The target is a MobA-like NTP transferase domain-containing protein from Candidatus Marsarchaeota group 2, possibly a single domain of it: MDFGCLILAAGEGRRMGTQKLLLELDGKPILQHVVDTALAVGFREVVVVVGSQSERVISTVNFGSAKVVVNNEFTSGLSSSLKLGLKAFASKPDAYLVMLGDQPLIRPETVRKLLEEHAKTNPLMSIPTYHGRRGNPVVLSSRILGEIQTLSGDVGAKQLLERHPDGVKWIEVDDCGVTLDVDTPEDYKYILEEMKRGHRAP

The starting design is a minibinder of 83 residues: MSYKEMNKEEFIEWLKELSKEEIEEILKENGIEIDKENGYLIVELKSGKTIYMYTEALPEGKYEDENLLSAVYLAVKTAIKHN

Modelled complex:
């Protein structure tokens, strides 16, 4: 089963008052951690969608072999970036791992587990849980791409979950990084502390 | 004064005074490929990396659209900075 990786990094970060994806964590921008994880897993194709302050993001982050797509319509919400990112793949993978650019603590082995579990039963979606809490990244089957084109606003994959509750495979993982994003200064401080503690290392 | 020295606001205001043909000539002068059908301005860097600048205004031919003009600015600056 072939997987593509899509990283959504077009959000404005309004609650932070700055481009949060360029805040440093262990000497690297937050987005750089996410890109590095995707590349470490070894997808055939990685697509990164950037938007807000894209000039700074492009000049600061080393994207390696990933394809970079700038969404100049990023204020149209998360669904516009999801649609654009999925359209940008040159390959036609069977499923897509959708990562968020503000979740820097997700480990490569967690991603590999999600892909392995998805491939076993080929559900419409695979979603990780940590201590029963819903997380990211999510795996989306290519079979729902047509339905994705009907999405609008900021509720990307959540709308699909609500439409297809029986099509979701829930995968419990031992990685708190799947529930940790940087949305507020308090989130950033919390993630800094988790990194210093070794993130309870693999 | 060269457009290569303009900041974003100056560049966009200057682009508003140009025709579609003049804007396309600026893109071609900087090695930027135009994919009107798919809405991309395509910048190939010396490193071999390709950057895709998307706007819906490009297939619609709306060269006065602010998102298109912003995409043109970003594509040109990226090409100049990295080539």
């Amino acid at each position: 089963m072939d997987f593509g990786c899509l990283i959504l990094a077009a959000g404005e970060g309004r609650r932070m008052g700055t481009q949060k994806l360029l805040l440093e964590l262990d000497g690297k921008p937050i987005l750089q951690h996410v890109v590095d994880t995707a590349l470490a897993v070894g997808f055939r194709e990685v697509v990164v969608v950037v938007g807000s302050q894209s000039e700074r993001v492009i000049s600061t982050v080393n994207f390696g072999s990933a394809k970079v797509v700038v969404n100049n319509e990023f204020t149209s919400g998360l669904s516009s970036s999801l649609k654009l990112g999925l359209k940008a793949f040159a390959s036609k993978p069977d499923a897509y791992l959708v990562m968020l650019g503000d979740q820097p603590l997700i480990r490569p082995e967690t991603v590999r587990k999600l892909l392995e579990e998805h491939a076993k039963t080929n559900p419409l979606m695979s979603i990780p849980t940590y201590h029963g809490r819903r997380g990211n990244p999510v795996v989306l089957s290519s079979r729902i791409l047509g339905e994705i084109q009907t999405l609008s606003g900021d509720v990307g994959a959540k709308q699909l979950l609500e439409r297809h509750p029986d099509g979701v495979k829930w995968i419990e993982v031992d990685d708190c990084g799947v529930t940790l994003d940087v949305d507020t200064p308090e989130d950033y401080k919390y993630i800094l502390e988790e990194m210093k503690r070794g993130h309870r290392a693999p | 004064m060269s457009y290569k020295e303009m900041n974003k606001e100056e560049f966009i205001e200057w682009l508003k005074e140009l025709s579609k043909e003049e804007i396309e000539e600026i893109l071609k002068e900087n090695g930027i490929e135009i994919d009107k059908e798919n809405g991309y301005l395509i910048v190939e860097l010396k490193s071999g990396k390709t950057i895709y600048m998307y706007t819906e205004a490009l297939p619609e031919g709306k060269y006065e659209d602010e998102n298109l003009l912003s995409a043109v600015y970003l594509a040109v600056k990226t090409a100049i900075k990295h080539n």

The site centres on a target strand running from Lys67 to Asn71, followed by a loop carrying Asn72 and Glu73. One neighbouring target helix presents Glu55, Ile58 and Ser59, and another presents Leu84, Lys87 and Ala88. The binder lays its third strand alongside the target strand. Its Tyr52 makes backbone hydrogen bonds with target Val68 and Val70, and its Tyr54 does the same with target Val70 and Asn72. All structures and binding outcomes here are computed, not measured.

The first design mutates binder threonine 55 to lysine. The threonine sits at the end of the third strand and hydrogen-bonds to target Glu73. Following this mutation, the target is predicted to be bound far worse than by the running best, which remains the starting design. The variant cannot be placed reliably on the target. Lysine beside glutamate looks attractive, but a long, flexible side chain probably cannot reproduce the close hydrogen bond of a short one.

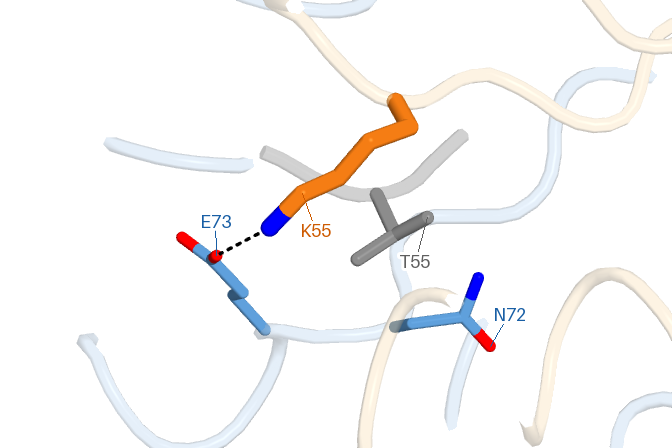
Binder threonine 55 to lysine beside target Asn72 and Glu73, with the old side chain in gray, the new one in orange and target residues in blue. The close-ups each come from a single predicted structure, whose polar contacts are dashed; the text counts only contacts that most of the models share.

The next design changes binder isoleucine 51 to serine and tyrosine 52 to tryptophan, both on the third strand. The isoleucine rests against target Ile58 and Val68, and the tyrosine against target Lys67 and Val69. This variant's affinity is estimated to be far lower than that of the running best, and no dependable binding arrangement emerges. Serine may give up needed hydrophobic contact, tryptophan may be too bulky, or both.

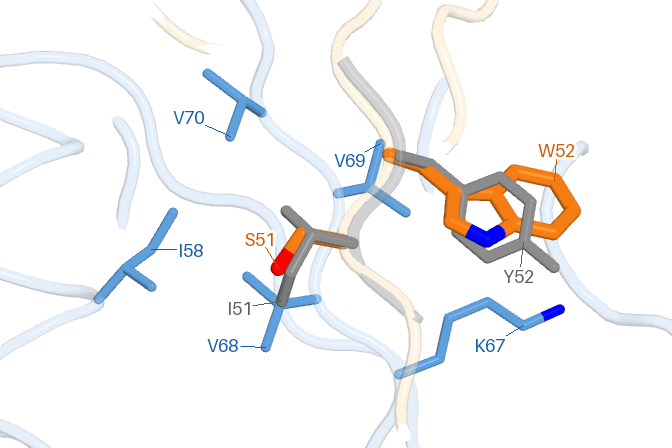
Binder isoleucine 51 to serine and tyrosine 52 to tryptophan, with target Ile58 and Lys67 through Val70.

On the binder's fourth helix, alanine 71 is mutated to arginine. The alanine only grazes target Asn72. With this mutation, predicted affinity decreases relative to the running best. The binder's placement becomes uncertain. A lightly touching residue is not necessarily a free position, and this one may lack room for a large, charged group.

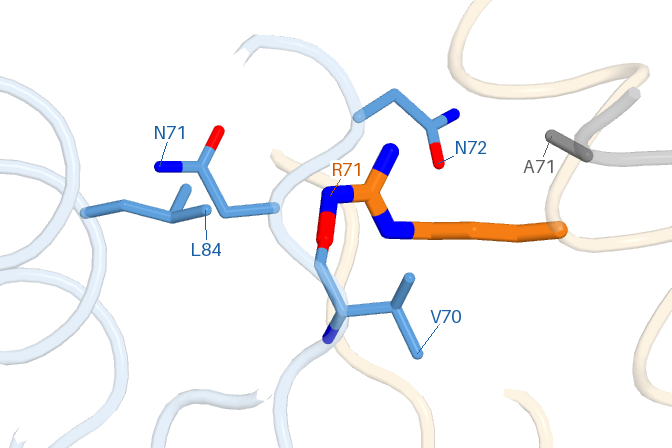
Binder alanine 71 to arginine, with target Val70, Asn71, Asn72 and Leu84.

Another design pairs binder tyrosine 40 to phenylalanine with isoleucine 51 to glycine. The tyrosine, on the second strand, contacts target Leu84, while the isoleucine meets target Ile58 and Val68. Following these mutations, the target is expected to be bound far worse than by the running best. There is no trustworthy complex to inspect. Glycine is the likelier cause, since it removes a hydrophobic side chain and tends to destabilize strands, but the pair does not separate the two effects.

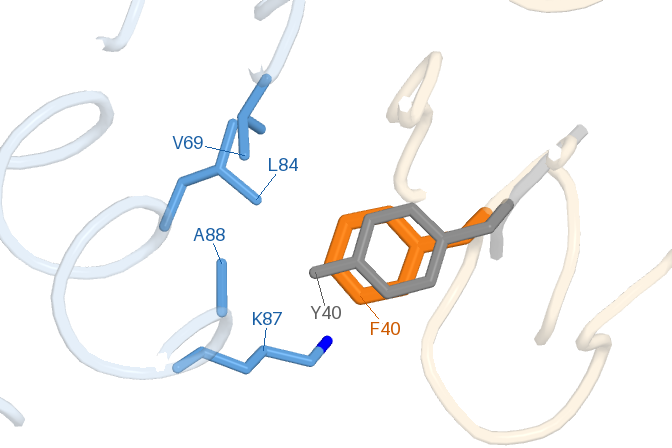
Binder tyrosine 40 to phenylalanine, with target Val69, Leu84, Lys87 and Ala88.

Now consider binder methionine 53 to tyrosine together with histidine 82 to tyrosine. The methionine, on the third strand, lies against target Val70, and the histidine, near the end of the fourth helix, has no lasting target contact. The variant's affinity is estimated to be far higher than that of the running best, and both mutations are carried forward. Binder Tyr53 keeps the contact with target Val70, and binder Tyr82 brushes target Ser59. A rigid ring may cover the valine better than flexible methionine does, but these modest contact changes do not explain so large a gain, and neither mutation can take sole credit.

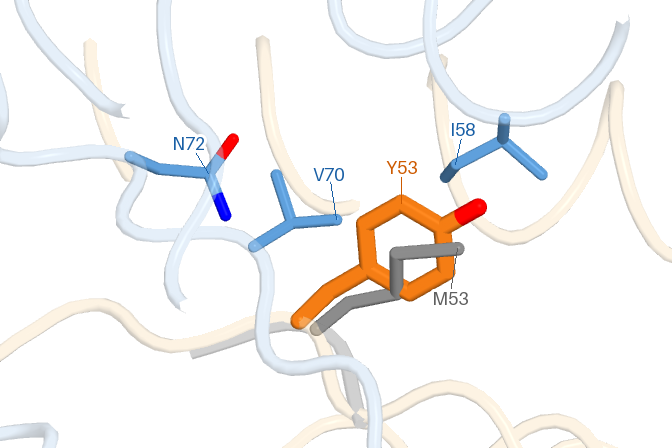
Binder methionine 53 to tyrosine, with target Ile58, Val70 and Asn72.

From this new running best, a design changes binder tyrosine 53 to phenylalanine and tyrosine 54 to phenylalanine. The first touches target Val70. The second pairs its backbone with target Val70 and Asn72 and leans on target Glu73 and Leu84. With both hydroxyls removed, modelled affinity falls far below that of the running best.

The binder shifts. Its Phe53 touches target Ile58 and Val70, while its Phe54 meets target Val69, Leu84, Lys87 and Ala88 but loses the backbone hydrogen bonds. Binder Tyr40 also leaves target Leu84, and binder Ala71 leaves target Asn72. The new hydrophobic contacts apparently cannot pay for the disrupted strand pairing, though either mutation could be responsible for the shift.

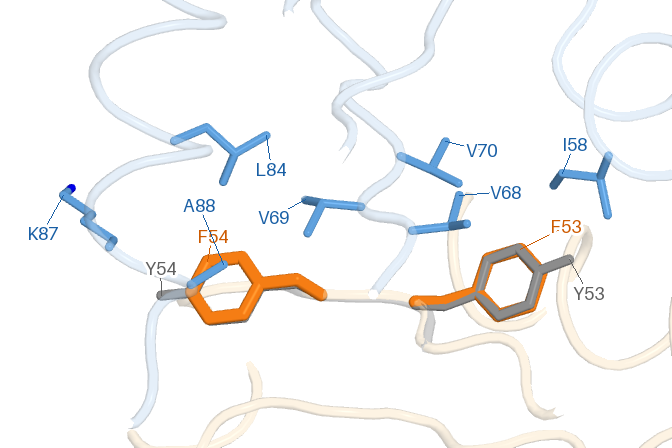
Binder tyrosines 53 and 54 to phenylalanine, with the old binder laid onto the new pose, near target Ile58, Val69, Val70, Leu84, Lys87 and Ala88.

The following design combines binder threonine 55 to tyrosine with lysine 77 to glutamine. The threonine hydrogen-bonds to target Glu73, and the lysine, on the fourth helix, just reaches target Glu55. After these mutations, the target is predicted to be bound far worse than by the running best. No convincing complex forms in the model. As with lysine earlier, a large replacement for the threonine may fit poorly beside target Glu73, although the glutamine could contribute.

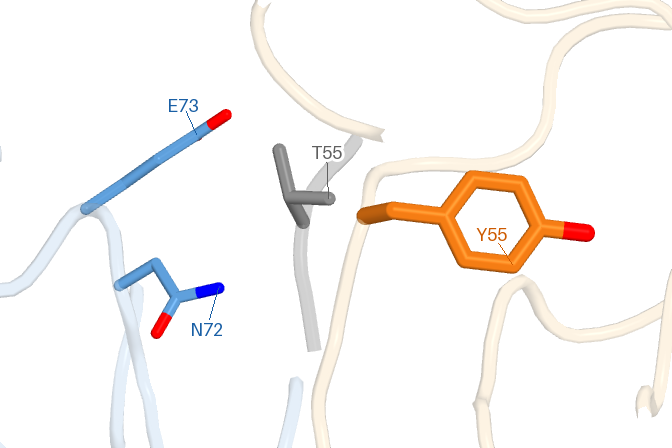
Binder threonine 55 to tyrosine, with target Asn72 and Glu73.

Next, binder tyrosine 82 is mutated to serine. The tyrosine makes only glancing contact with target Ser59. The serine variant's affinity is estimated to be lower than that of the running best, and the new residue has no persistent target contact. The ring therefore seems to contribute, perhaps through that light touch or by supporting the binder's own fold.

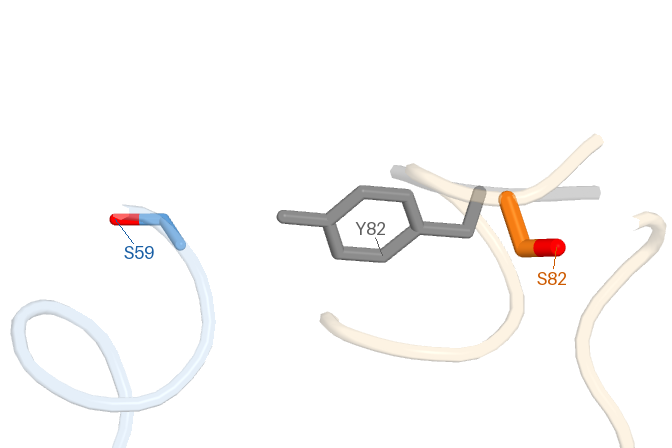
Binder tyrosine 82 to serine, with target Ser59.

A further design changes binder glutamate 56 to aspartate and asparagine 67 to tyrosine. The glutamate, on the third helix, lies against target Glu73 despite their like charges and forms a backbone hydrogen bond to it. The asparagine, on the fourth helix, touches target Asn72 and Glu73 and hydrogen-bonds to the latter. With this pair on the binder, computed affinity drops sharply relative to the running best. The bound arrangement is unresolved. Tyrosine may crowd the target loop, or aspartate may bring its negative charge into a less comfortable position.

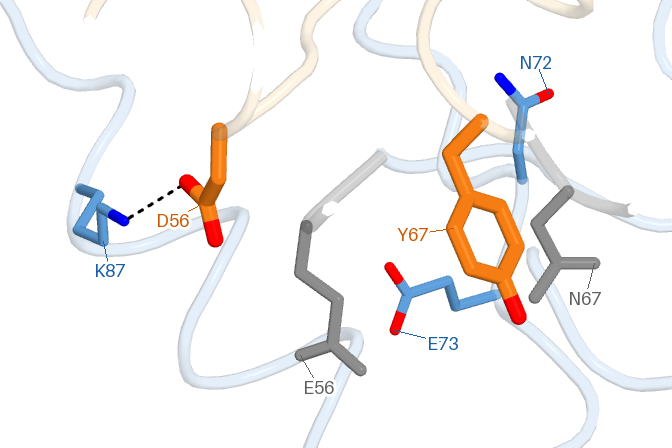
Binder glutamate 56 to aspartate and asparagine 67 to tyrosine, with target Asn72, Glu73 and Lys87.

Back on the third strand, binder tyrosine 52 is mutated to phenylalanine. The tyrosine lies over target Lys67 and Val69, with its backbone bonded to target Val68 and Val70. Following this mutation, the target is expected to be bound about as well as by the running best, which is kept. Phenylalanine preserves all these contacts, suggesting that the hydroxyl adds little here.

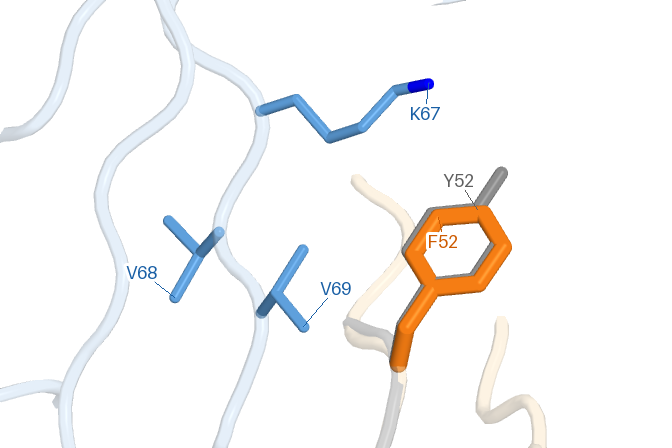
Binder tyrosine 52 to phenylalanine, with target Lys67, Val68 and Val69.

The next mutation is binder leucine 74 to asparagine, on the fourth helix. In the running best, the leucine rests against target Glu55. This variant's affinity is estimated to be far lower than that of the running best. The asparagine gives up that contact and hydrogen-bonds to target Asn72 instead. A polar group must shed water to make such a bond, so the exchange probably returns less than leucine's nonpolar packing provides.

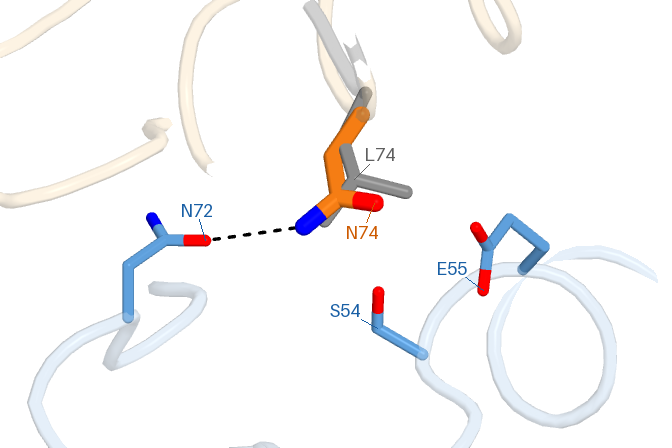
Binder leucine 74 to asparagine, with target Ser54, Glu55 and Asn72.

Another design mutates binder asparagine 67 to alanine. The asparagine sits against target Asn72 and Glu73 and hydrogen-bonds to the glutamate. With alanine here, predicted affinity decreases relative to the running best. Alanine only skims the two loop residues and makes no hydrogen bond, so both the reach and the amide of asparagine appear useful.

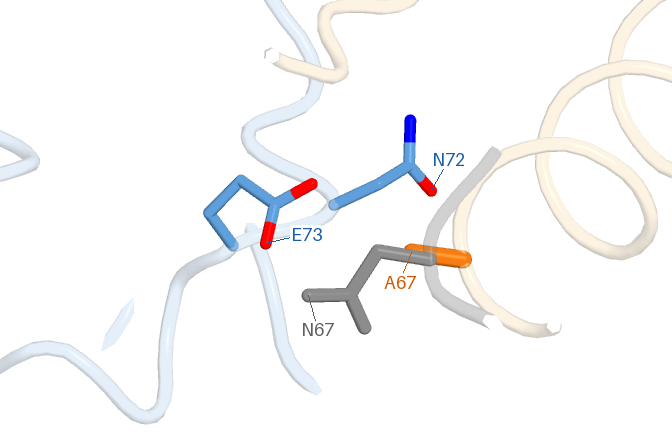
Binder asparagine 67 to alanine, with target Asn72 and Glu73.

Near the start of the third strand, binder lysine 49 is mutated to glutamine. The lysine makes marginal contact with target Gly64. Following this mutation, the target is predicted to be bound better than by the running best, and the glutamine is carried forward. It hydrogen-bonds to the backbone of target Ala66, while binder Ala71 loses its contact with target Asn72. The new bond plausibly secures this end of the paired strands.

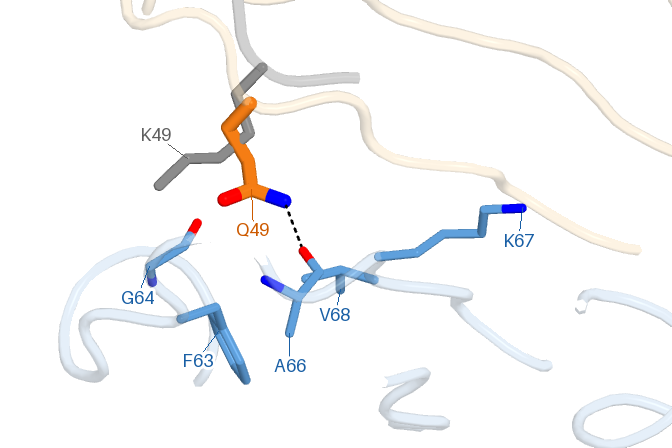
Binder lysine 49 to glutamine, with target Phe63, Gly64, Ala66, Lys67 and Val68.

On that background, a design combines binder tyrosine 40 to phenylalanine with tyrosine 52 to valine. The former touches target Leu84, and the latter covers target Lys67 and Val69. The variant's affinity is estimated to be higher than that of the running best, and both mutations are kept.

Binder Phe40 now meets target Lys87 and Ala88 as well as Leu84, and binder Val52 retains the tyrosine's contacts and backbone bonds. Binder Thr50 gains contact with target Lys67, although binder Tyr54 loses an additional hydrogen bond to target Asn72 and binder Lys77 leaves target Glu55. Valine favors strands, and phenylalanine may settle more closely against the target helix, so either could help. The result also points to glycine as the problem in the earlier design containing binder Phe40.

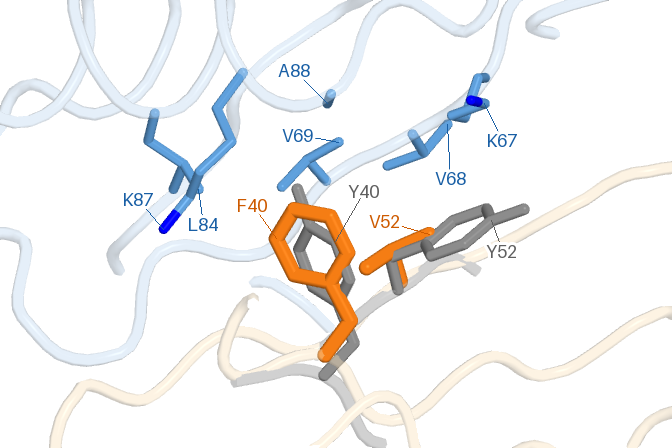
Binder tyrosine 40 to phenylalanine and tyrosine 52 to valine, with target Lys67 through Val69, Leu84, Lys87 and Ala88.

Next comes binder isoleucine 80 to leucine, at a fourth-helix position with no stable target contact. With this mutation, modelled affinity roughly matches that of the running best, which is retained. Leucine makes no stable contact either, and a conservative swap away from the interface presumably changes little.

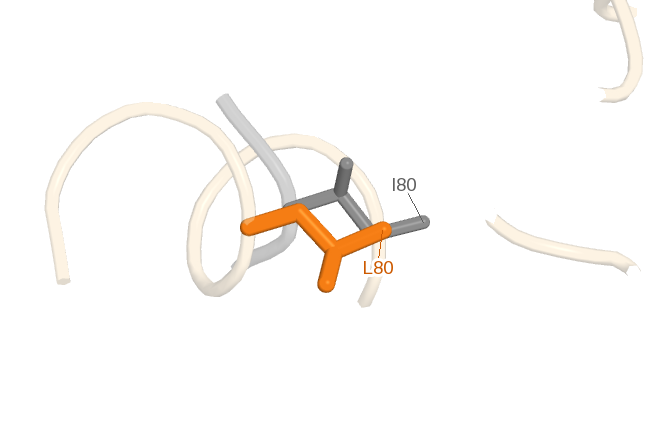
Binder isoleucine 80 to leucine, with no target residue close enough to be drawn.

Consider binder tyrosine 54 to alanine. The tyrosine touches target Glu73 and Leu84, and its backbone pairs with target Val70 and Asn72. Following this mutation, the target is expected to be bound about as well as by the running best, so the tyrosine stays. Alanine keeps the backbone bonds and still touches target Leu84, though binder Phe40 loses that leucine and binder Asn67 loses its hydrogen bond to target Glu73. This position seems to work mainly through its backbone, which fits the large predicted loss when the double phenylalanine design breaks that pairing.

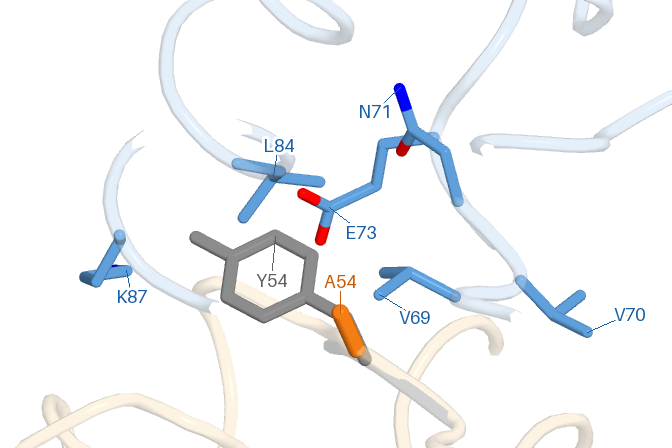
Binder tyrosine 54 to alanine, with target Val69, Val70, Asn71, Glu73, Leu84 and Lys87.

The best design overall carries tyrosine 40 to phenylalanine, lysine 49 to glutamine, tyrosine 52 to valine, methionine 53 to tyrosine and histidine 82 to tyrosine. It is predicted to bind far better than the starting design, and its interface is modelled with confidence.

Its sequence is: MSYKEMNKEEFIEWLKELSKEEIEEILKENGIEIDKENGFLIVELKSGQTIVYYTEALPEGKYEDENLLSAVYLAVKTAIKYN

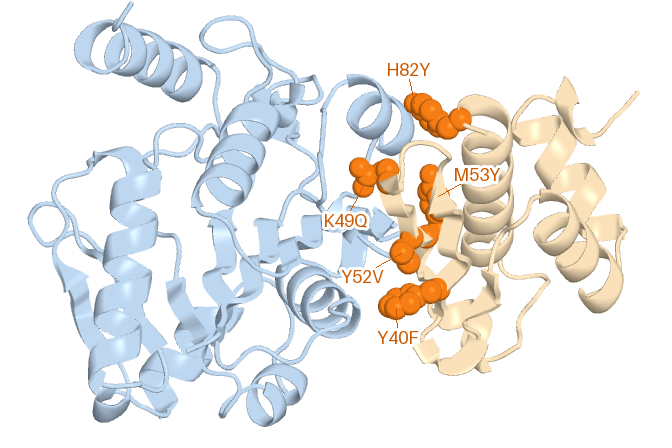
The whole final complex, with the target in pale blue, the binder in pale orange and the side chains that differ from the start as orange spheres.

Against this target, the predictions favor a binder strand whose positions 50, 52 and 54 pair with the backbone of target Val68, Val70 and Asn72. Side chains at binder positions 52 and 54 have some freedom: valine, tyrosine or phenylalanine serves at the first, and tyrosine or alanine at the second. Around the strand, the favored design sets binder Ile51 against target Ile58, binder Tyr53 against target Val70, binder Leu74 against target Glu55, and binder Phe40 against target Leu84, Lys87 and Ala88. Tyrosine is also preferred to serine at binder position 82.

At the ends of the pairing, the predictions favor neutral hydrogen-bonding side chains, with binder Gln49 reaching the backbone of target Ala66 and binder Thr55 and Asn67 holding target Glu73. They disfavor designs with long or bulky residues at binder positions 55, 67 or 71, alanine at 67, serine or glycine at 51, asparagine at 74, or phenylalanine at both 53 and 54.